A tyrosine flanked by acidic residues marks one edge of the site we set out to cover. It sits in a loop of a PilZ domain-containing protein from Paenibacillus, next to strands bearing isoleucine, leucine and valine side chains.

Our target had this sequence: MSVNNKRSFFRVEFQHPLCAELKIIDYEVIDPESKIVKAALVNLSAGGARFYTASPLPEEDHLLVELKFTAMGKEYKPVGTIARSILPEEGHYEYSAQFSLDETDTAALTGMLNQMSVKLRKTPVLTGCSFCTDEDLIGFKPL

We began with this 63-residue helical minibinder: MSKEEFREWVKEQLKAEGYSKDVAEGFAKGAYSYESIWGKEKDPTPEEAKKVLEIILRYLKSR

Predicted starting complex, target first:
């Protein structure tokens, strides 16, 4: 049972946040006015992500979310549950998501992150990745 | 049904649909977040549990 400990996934810390579209999975059944939320990823692994949003997410135990982003020309849509929420002093909302991926998707995301980390040593942004634009970053600040 | 019975039932239904153990477990863990359908701090009836399963399956099949 040596692998029952917290699995250690390779994690990329973003100097420039990667922008993702957060979808609360079929939450429209509960709240017809729900919509896709922008999330700024500050780190990412095959096991999860840390990110912030401009507006709070619903306070549900283990809220199901999909984080859609593009990295090195390919779209990724890992799904998981919100594991932790923290209210930062600057008026945006910080969360961690724990992903629930099969082995194929886990391997694909891990492989991509390893390649990405090598390239990020040279520059904080890469082509083919959905890094937050200046307009995205302005949208995370309260009016 | 109880919270644990509900989670286990959802997990088994998703495995029966062909989803991996990790996917089934993750979605079963998150299924209770829909407690608004039956009222907070209550356990779902079998009918309410089926509604939540339908929500999850609709998403999974539309991916």
């Amino acid at each position: 049972m040596s692998v029952n400990n917290k699995r250690s996934f390779f994690r990329v810390e973003f100097q420039h946040p990667l922008c993702a579209e957060l979808k609360i999975i079929d939450y429209e059944v509960i709240d017809p006015e729900s919509k896709i939320v922008k999330a700024a990823l500050v780190n990412l692994s095959a096991g999860g992500a840390r990110f912030y949003t401009a507006s709070p997410l619903p306070e549900e135990d283990h809220l199901l979310v999909e984080l859609k982003f593009t990295a090195m020309g390919k779209e990724y849509k890992p799904v998981g549950t919100i594991a932790r929420s923290i209210l930062p002093e600057e008026g945006h909302y910080e969360y961690s998501a724990q992903f629930s991926l099969d082995e194929t998707d886990t391997a694909a995301l891990t492989g991509m992150l390893n390649q990405m980390s090598v390239k990020l040593r040279k520059t904080p942004v890469l082509t083919g990745c959905s890094f937050c634009t200046d307009e995205d970053l302005i949208g995370f600040k309260p009016l | 049904m109880s919270k644990e019975e509900f989670r286990e039932w959802v997990k088994e239904q998703l495995k029966a649909e062909g989803y991996s153990k990790d996917v089934a477990e993750g979605f079963a863990k998150g299924a209770y977040s829909y407690e608004s359908i039956w009222g907070k701090e209550k356990d779902p009836t079998p009918e309410e549990a089926k509604k939540v399963l339908e929500i999850i399956l609709r998403y999974l099949k539309s991916r």

Every structure and outcome here was computed, and none was tested at the bench. The binder met the target mainly through its second and third helices. A script chose the substitutions, making each step on the best design so far.

We started with W38F, in the binder's second helix, where Trp38 had no steady contact with the target. The variant ranked worse, and the model could not place it with confidence. The contacts did not explain why, though the large indole may have supported the binder's own fold.

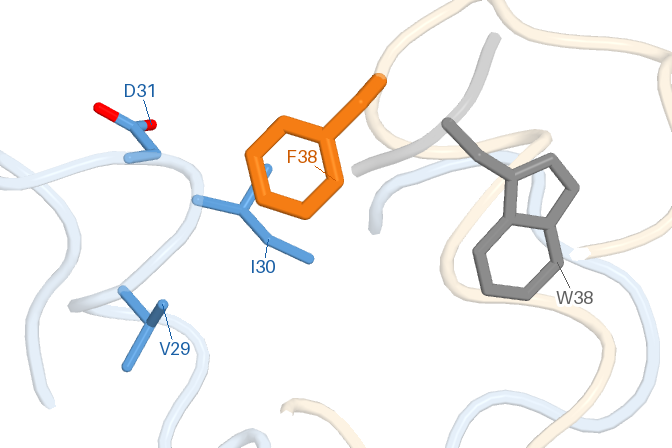
W38F laid onto the earlier pose near target Val29, Ile30 and Asp31, with the old side chain gray, the new one orange and target residues blue. Only one of the repeated predictions is pictured each time, with dashes for its possible hydrogen bonds; some don't hold up in repeat predictions, and the text doesn't count them.

Next came S36R, replacing a binder serine that only brushed the target's Ile30 and Glu60. The ranking was essentially unchanged, so we kept the starting design. Arg36 formed a salt bridge with Glu60 and lay against target Tyr27. Elsewhere, binder Lys29 gained a hydrogen bond to target Thr81, but Phe27 slipped off target Ile25 and Tyr34 off target Ile30. Gains and losses may have cancelled.

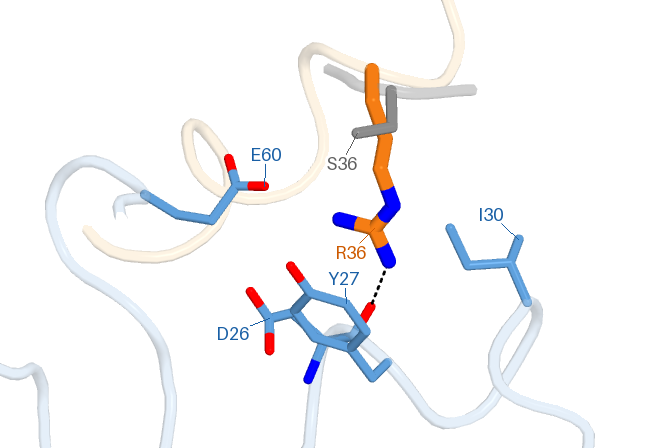
S36R with target Asp26, Tyr27, Ile30 and Glu60.

F27Q changed the binder phenylalanine that rested on the target's Ile25, Leu64 and Val79. It came out far behind in the prediction, with no reliable placement. Those target residues make a hydrophobic patch, and a polar amide was probably a poor cover for it, since burying an amide costs hydrogen bonds to water.

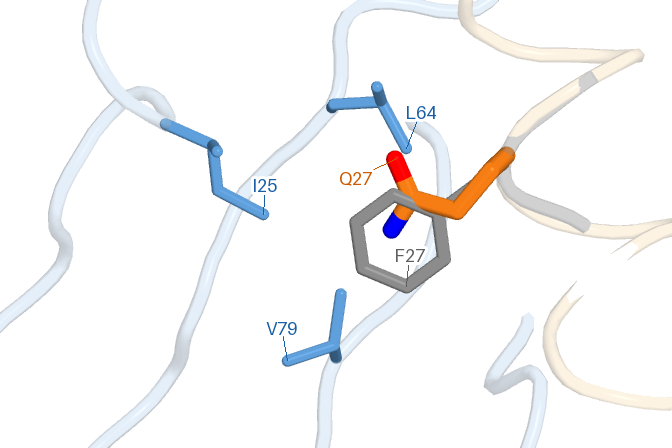
F27Q laid onto the earlier pose, with target Ile25, Leu64 and Val79.

With D22F we moved toward the start of the second helix, where Asp22 grazed target Ser100 and Leu101. This design ranked lower, and its position on the target was uncertain. A bulky ring may have fitted poorly at this rim of the interface.

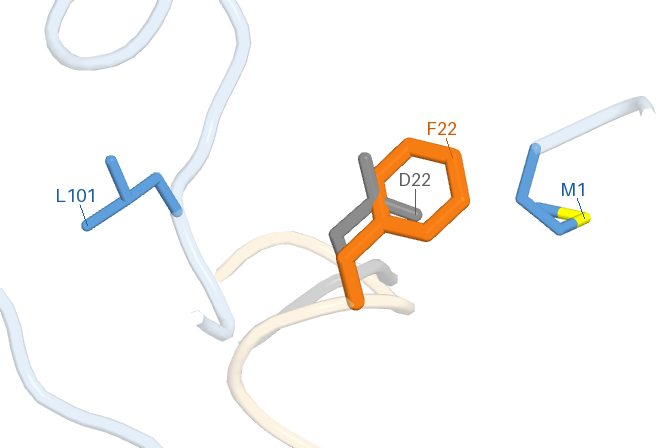
D22F with target Met1 and Leu101.

The following step paired Y59S with R63L. Tyr59, in the binder's third helix, lay on target Ile25, Glu66 and Val79 and hydrogen-bonded to Glu66, while the terminal Arg63 bonded to the backbone of target Lys77. By the model, the pair was far less likely to bind, and no convincing complex emerged. Serine lacks the ring and leucine a polar side chain, but we could not apportion the blame.

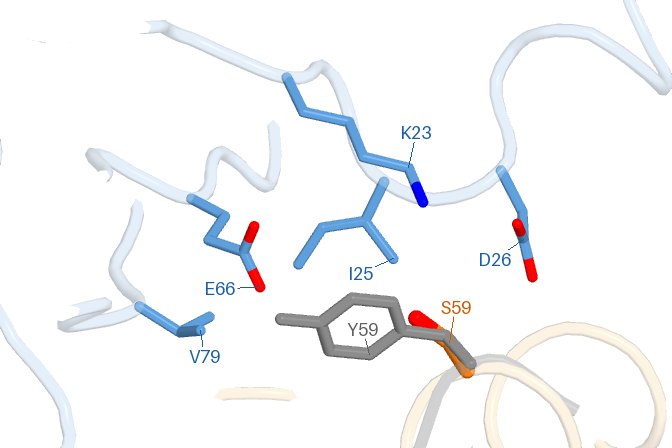
Y59S laid onto the earlier pose, with target Lys23, Ile25, Asp26, Glu66 and Val79.

Y34N replaced a second-helix tyrosine that hydrogen-bonded to the backbone of target Ile25 and leaned on Ile30. It underperformed badly in silico and had no dependable pose. Asparagine can make hydrogen bonds too, but it is short and polar, and probably offered those isoleucines too little nonpolar surface.

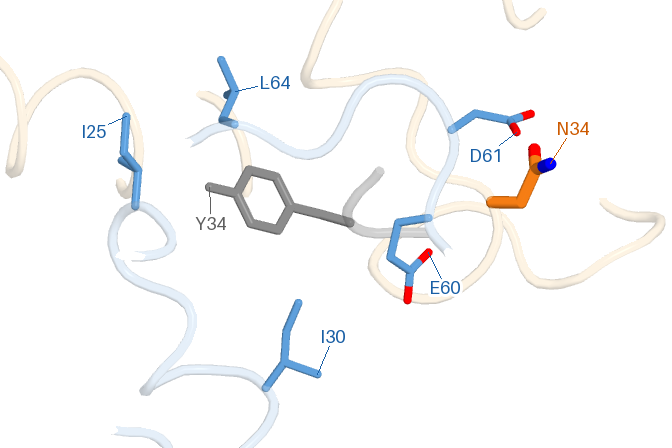
Y34N laid onto the earlier pose, with target Ile25, Ile30, Glu60, Asp61 and Leu64.

We returned to binder Ser36, lightly touching target Ile30 and Glu60, with S36F. The design ranked worse, and the model was unsure where it sat. Arginine had been tolerated, so size alone seemed an unlikely cause. A rigid, uncharged ring may have been a poor neighbour for the acidic Glu60.

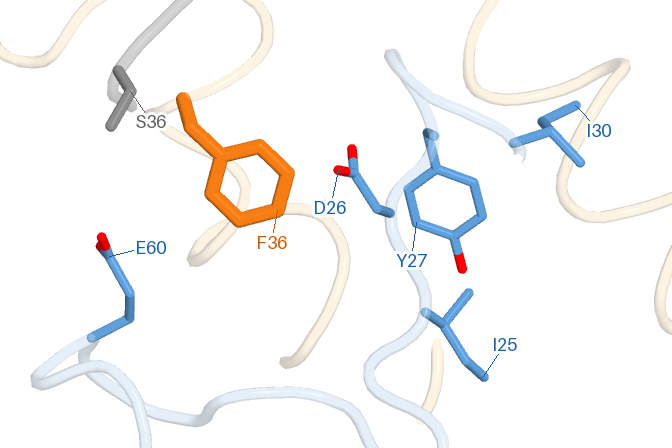
S36F with target Ile25, Asp26, Tyr27, Ile30 and Glu60.

S33A took the hydroxyl off a binder serine that skimmed the target from Glu60 through Leu64. The variant ranked far lower and could not be placed reliably. Such faint contacts hardly accounted for so large a drop, although a small hydroxyl might have been useful beside the backbone of that stretch.

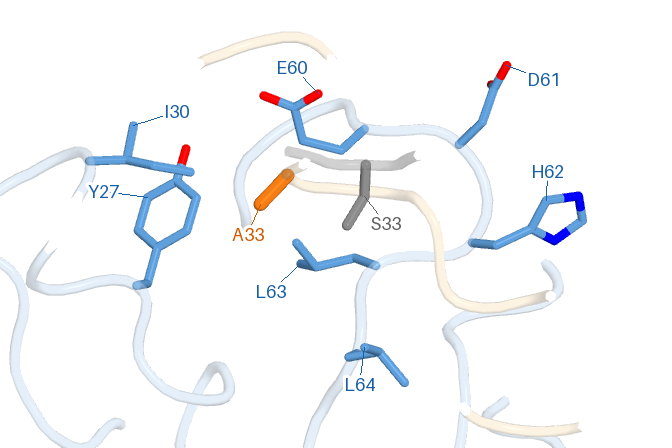
S33A laid onto the earlier pose, with target Tyr27, Ile30 and Glu60 through Leu64.

Then A31G and I55M came together. Binder Ala31 just reached target Leu64, and Ile55, in the third helix, sat against target Asp26 and Val29. The result fell far behind in the prediction, without a trustworthy pose. Glycine tends to loosen a helix and methionine is floppier than isoleucine, so either could have contributed.

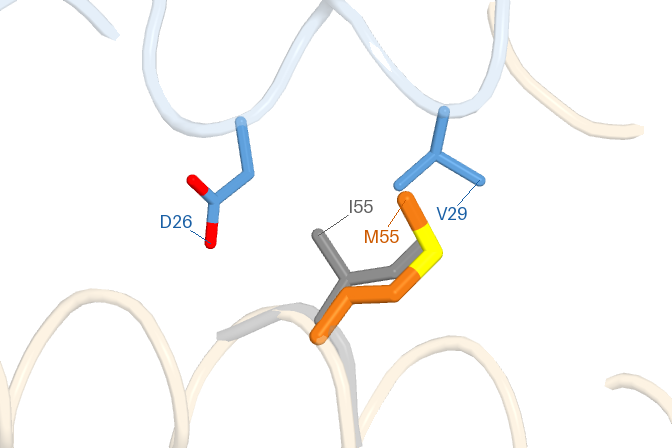
I55M laid onto the earlier pose, with target Asp26 and Val29.

V52I added a methyl group in the third helix, at a valine with no lasting target contact. The model judged it less likely to bind and left its placement in doubt. The interface offered no explanation, though the binder's own packing may have been disturbed.

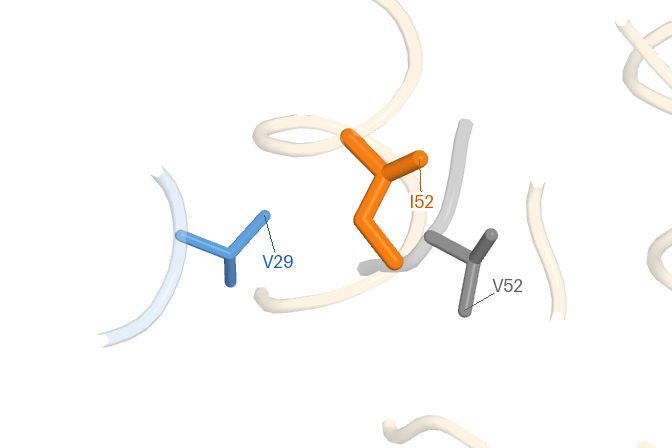
V52I with target Val29.

Our next step combined Y34I with S36R. Binder Tyr34 had bonded to the backbone of target Ile25 and touched Ile30, and Ser36 had lain loosely by Ile30 and Glu60. The pair ranked better and became the best design so far. Ile34 nestled against target Ile25 and Asp26, and Arg36 again formed a salt bridge with Glu60. Binder Ser33 gained a hydrogen bond to the backbone of target Leu64, Ile55 moved from Asp26 to Tyr27, and Phe27 lost Ile25.

Since S36R alone had been neutral, Y34I made the difference, at least with the arginine present. A compact hydrophobic side chain may have let the helix settle closer.

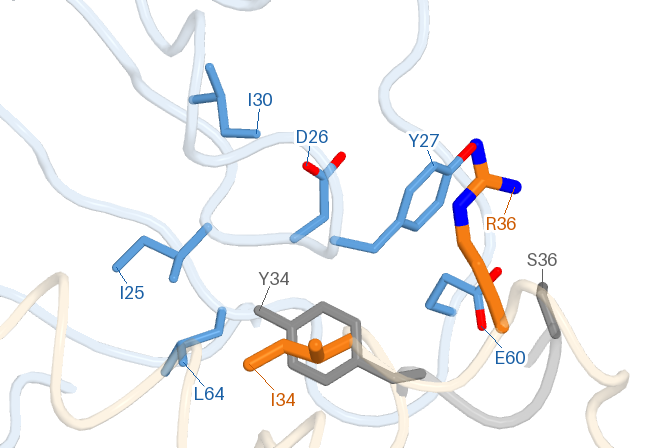
Y34I and S36R with target Ile25, Asp26, Tyr27, Ile30, Glu60 and Leu64.

Carrying both substitutions forward, we tried I34L, exchanging the isoleucine on target Ile25 and Asp26 for its isomer. It ranked lower. Leu34 kept Asp26 but lost Ile25, and binder Glu35 came close to the like-charged target Glu60. Shape appeared to matter, since isoleucine branches nearer the backbone, where it could apparently reach Ile25.

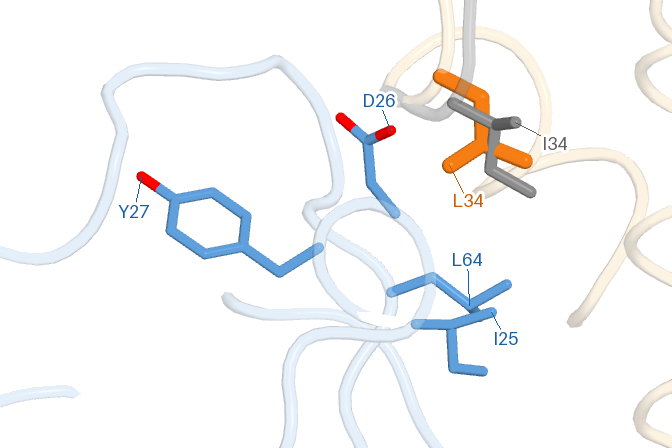
I34L with target Ile25, Asp26, Tyr27 and Leu64.

S33T enlarged the binder serine that now touched target Glu60 and Leu63 and hydrogen-bonded to the backbone of Leu64. The variant underperformed in silico. Thr33 contacted Glu60, His62 and Leu63, but the hydrogen bond was gone. Taken with the alanine result, this suggested that the position needed a hydroxyl, without an extra methyl to hinder its approach.

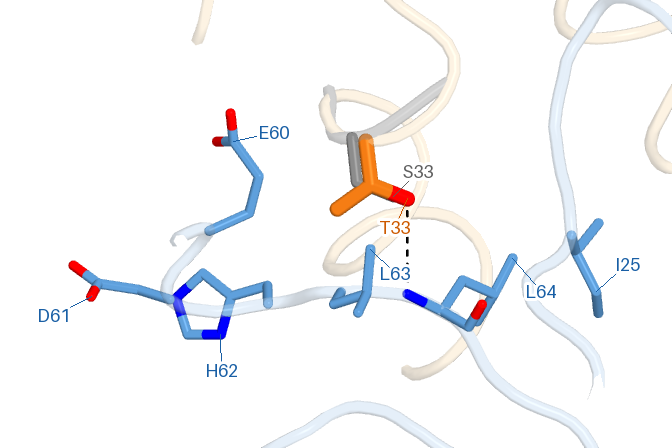
S33T with target Ile25 and Glu60 through Leu64.

I34K put a positive charge in place of the binder isoleucine lying on target Ile25 and Asp26. This came out far behind in the prediction. Lys34 found no steady partner, even with an aspartate nearby, and the binder shifted. Its Lys29 let go of target Thr81 and Gln98, and its Ser33 left Leu63. As with asparagine, a polar group seemed unable to stand in for hydrophobic packing.

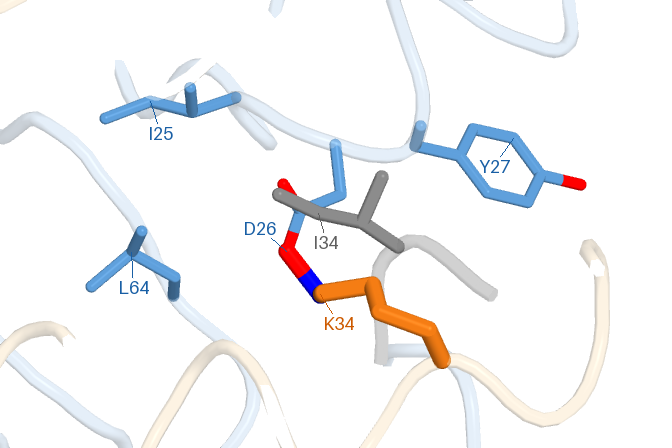
I34K with target Ile25, Asp26, Tyr27 and Leu64.

One position along, E35L replaced a binder glutamate that had no consistent target contact. By the model, this design was more likely to bind, and we carried it forward. Leu35 only brushed target Tyr27, while Ile34 gained contact with that ring. Glu35 had been near target Glu60 in some earlier structures, so removing a negative charge beside an acidic surface may have counted as much as adding leucine.

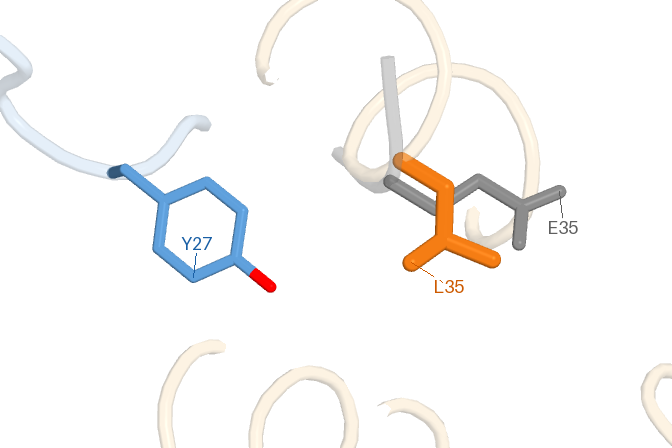
E35L with target Tyr27.

We then combined L35P and Y59A. Binder Leu35 grazed target Tyr27, and Tyr59 still covered Ile25, Glu66 and Val79, with its hydrogen bond to Glu66. The combination ranked worse. Pro35 made no steady contact, Ala59 kept only Ile25, and Ile34 lost Tyr27. At the binder's tail, Arg63 traded its bond to target Lys77 for a salt bridge with Asp105, and Ser62 bonded to Lys77 instead. A proline straining the helix and the missing tyrosine ring were both plausible causes.

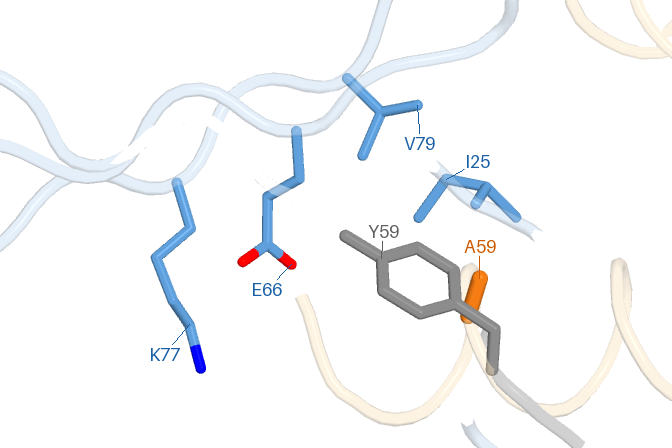
Y59A with target Ile25, Glu66, Lys77 and Val79.

V23I and G30I both added bulk to the second helix. Binder Val23 sat against target Leu101 and Asp102, and Gly30 lay just within reach of His62, Leu64 and Thr81. The variant ranked far lower, and the model found no secure placement. A side chain at the glycine could have propped the helix off the target, but neither substitution was tested alone.

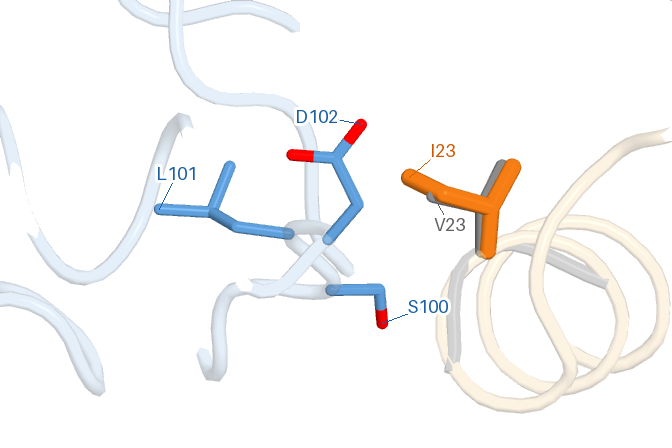
V23I laid onto the earlier pose, with target Ser100, Leu101 and Asp102.

W38F came up again, now in a binder whose Trp38 rested on target Tyr27. It underperformed by a wide margin in silico. Phe38 still touched Tyr27, while binder Ile37 moved onto that ring and away from target Leu63. These changes only partly explained the drop. Phenylalanine had lost ground in both settings, so the larger indole may have helped hold this end of the helix in shape.

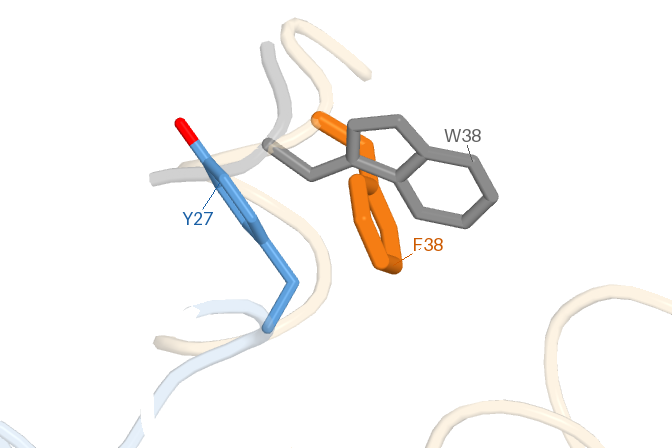
W38F with target Tyr27.

D22N swapped an acid for an amide where binder Asp22 faintly touched target Arg7, Ser100 and Leu101. It came out ahead in the prediction, and we kept it. Asn22 hydrogen-bonded to the backbone of Leu101. Asparagine is about the size of aspartate but has a side-chain donor, which phenylalanine also lacked, and losing the charge near target Asp102 may have helped too.

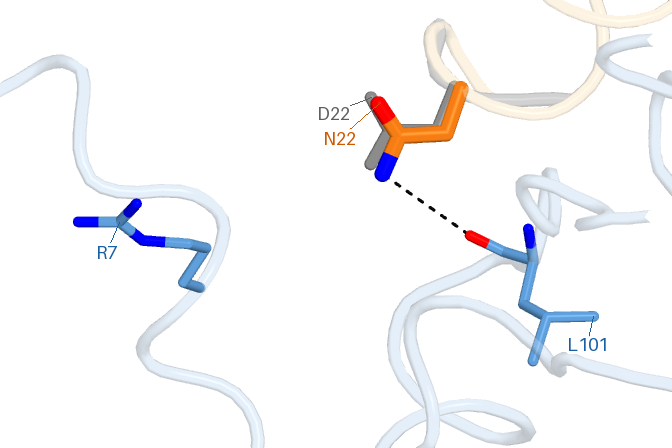
D22N with target Arg7 and Leu101.

That gave us the best design overall, carrying D22N, Y34I, E35L and S36R. It ranked far better than the start, and its predicted interface was confident.

Its sequence was: MSKEEFREWVKEQLKAEGYSKNVAEGFAKGAYSILRIWGKEKDPTPEEAKKVLEIILRYLKSR

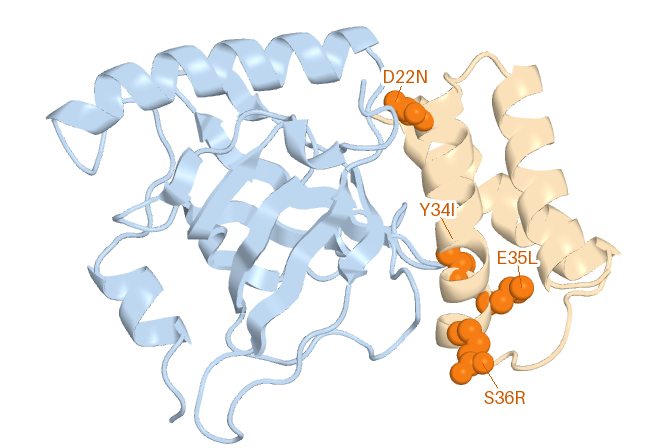
The final complex, with the target pale blue, the binder pale orange and the side chains that differ from the start as orange spheres.

So what did this target want? The predictions favored hydrophobic cover for its Ile25, Leu64 and Val79, supplied by binder Phe27 and Tyr59. That tyrosine also hydrogen-bonded to target Glu66, although it was only ever changed alongside another residue. At the target's Asp26 and Tyr27 loop, they favored isoleucine at binder position 34 and tryptophan at 38, with leucine preferred to glutamate at 35.

Around that centre, they favored well-sized polar groups on the binder: serine at 33 beside target Leu63 and Leu64, and asparagine at 22 for the backbone of Leu101. Binder Lys29 bonded to target Thr81 and Gln98, and Arg63 to the backbone of Lys77, though neither was varied alone. Arg36 paired with target Glu60 but brought no gain by itself.

The things to avoid, by the model, were polar side chains at binder positions 27 and 34, acids at 22 and 35, phenylalanine at 22, 36 or 38, and possibly added bulk at 23 or 30. Even near matches, such as leucine for Ile34, threonine for Ser33 or isoleucine for Val52, made the design less likely to bind in these predictions.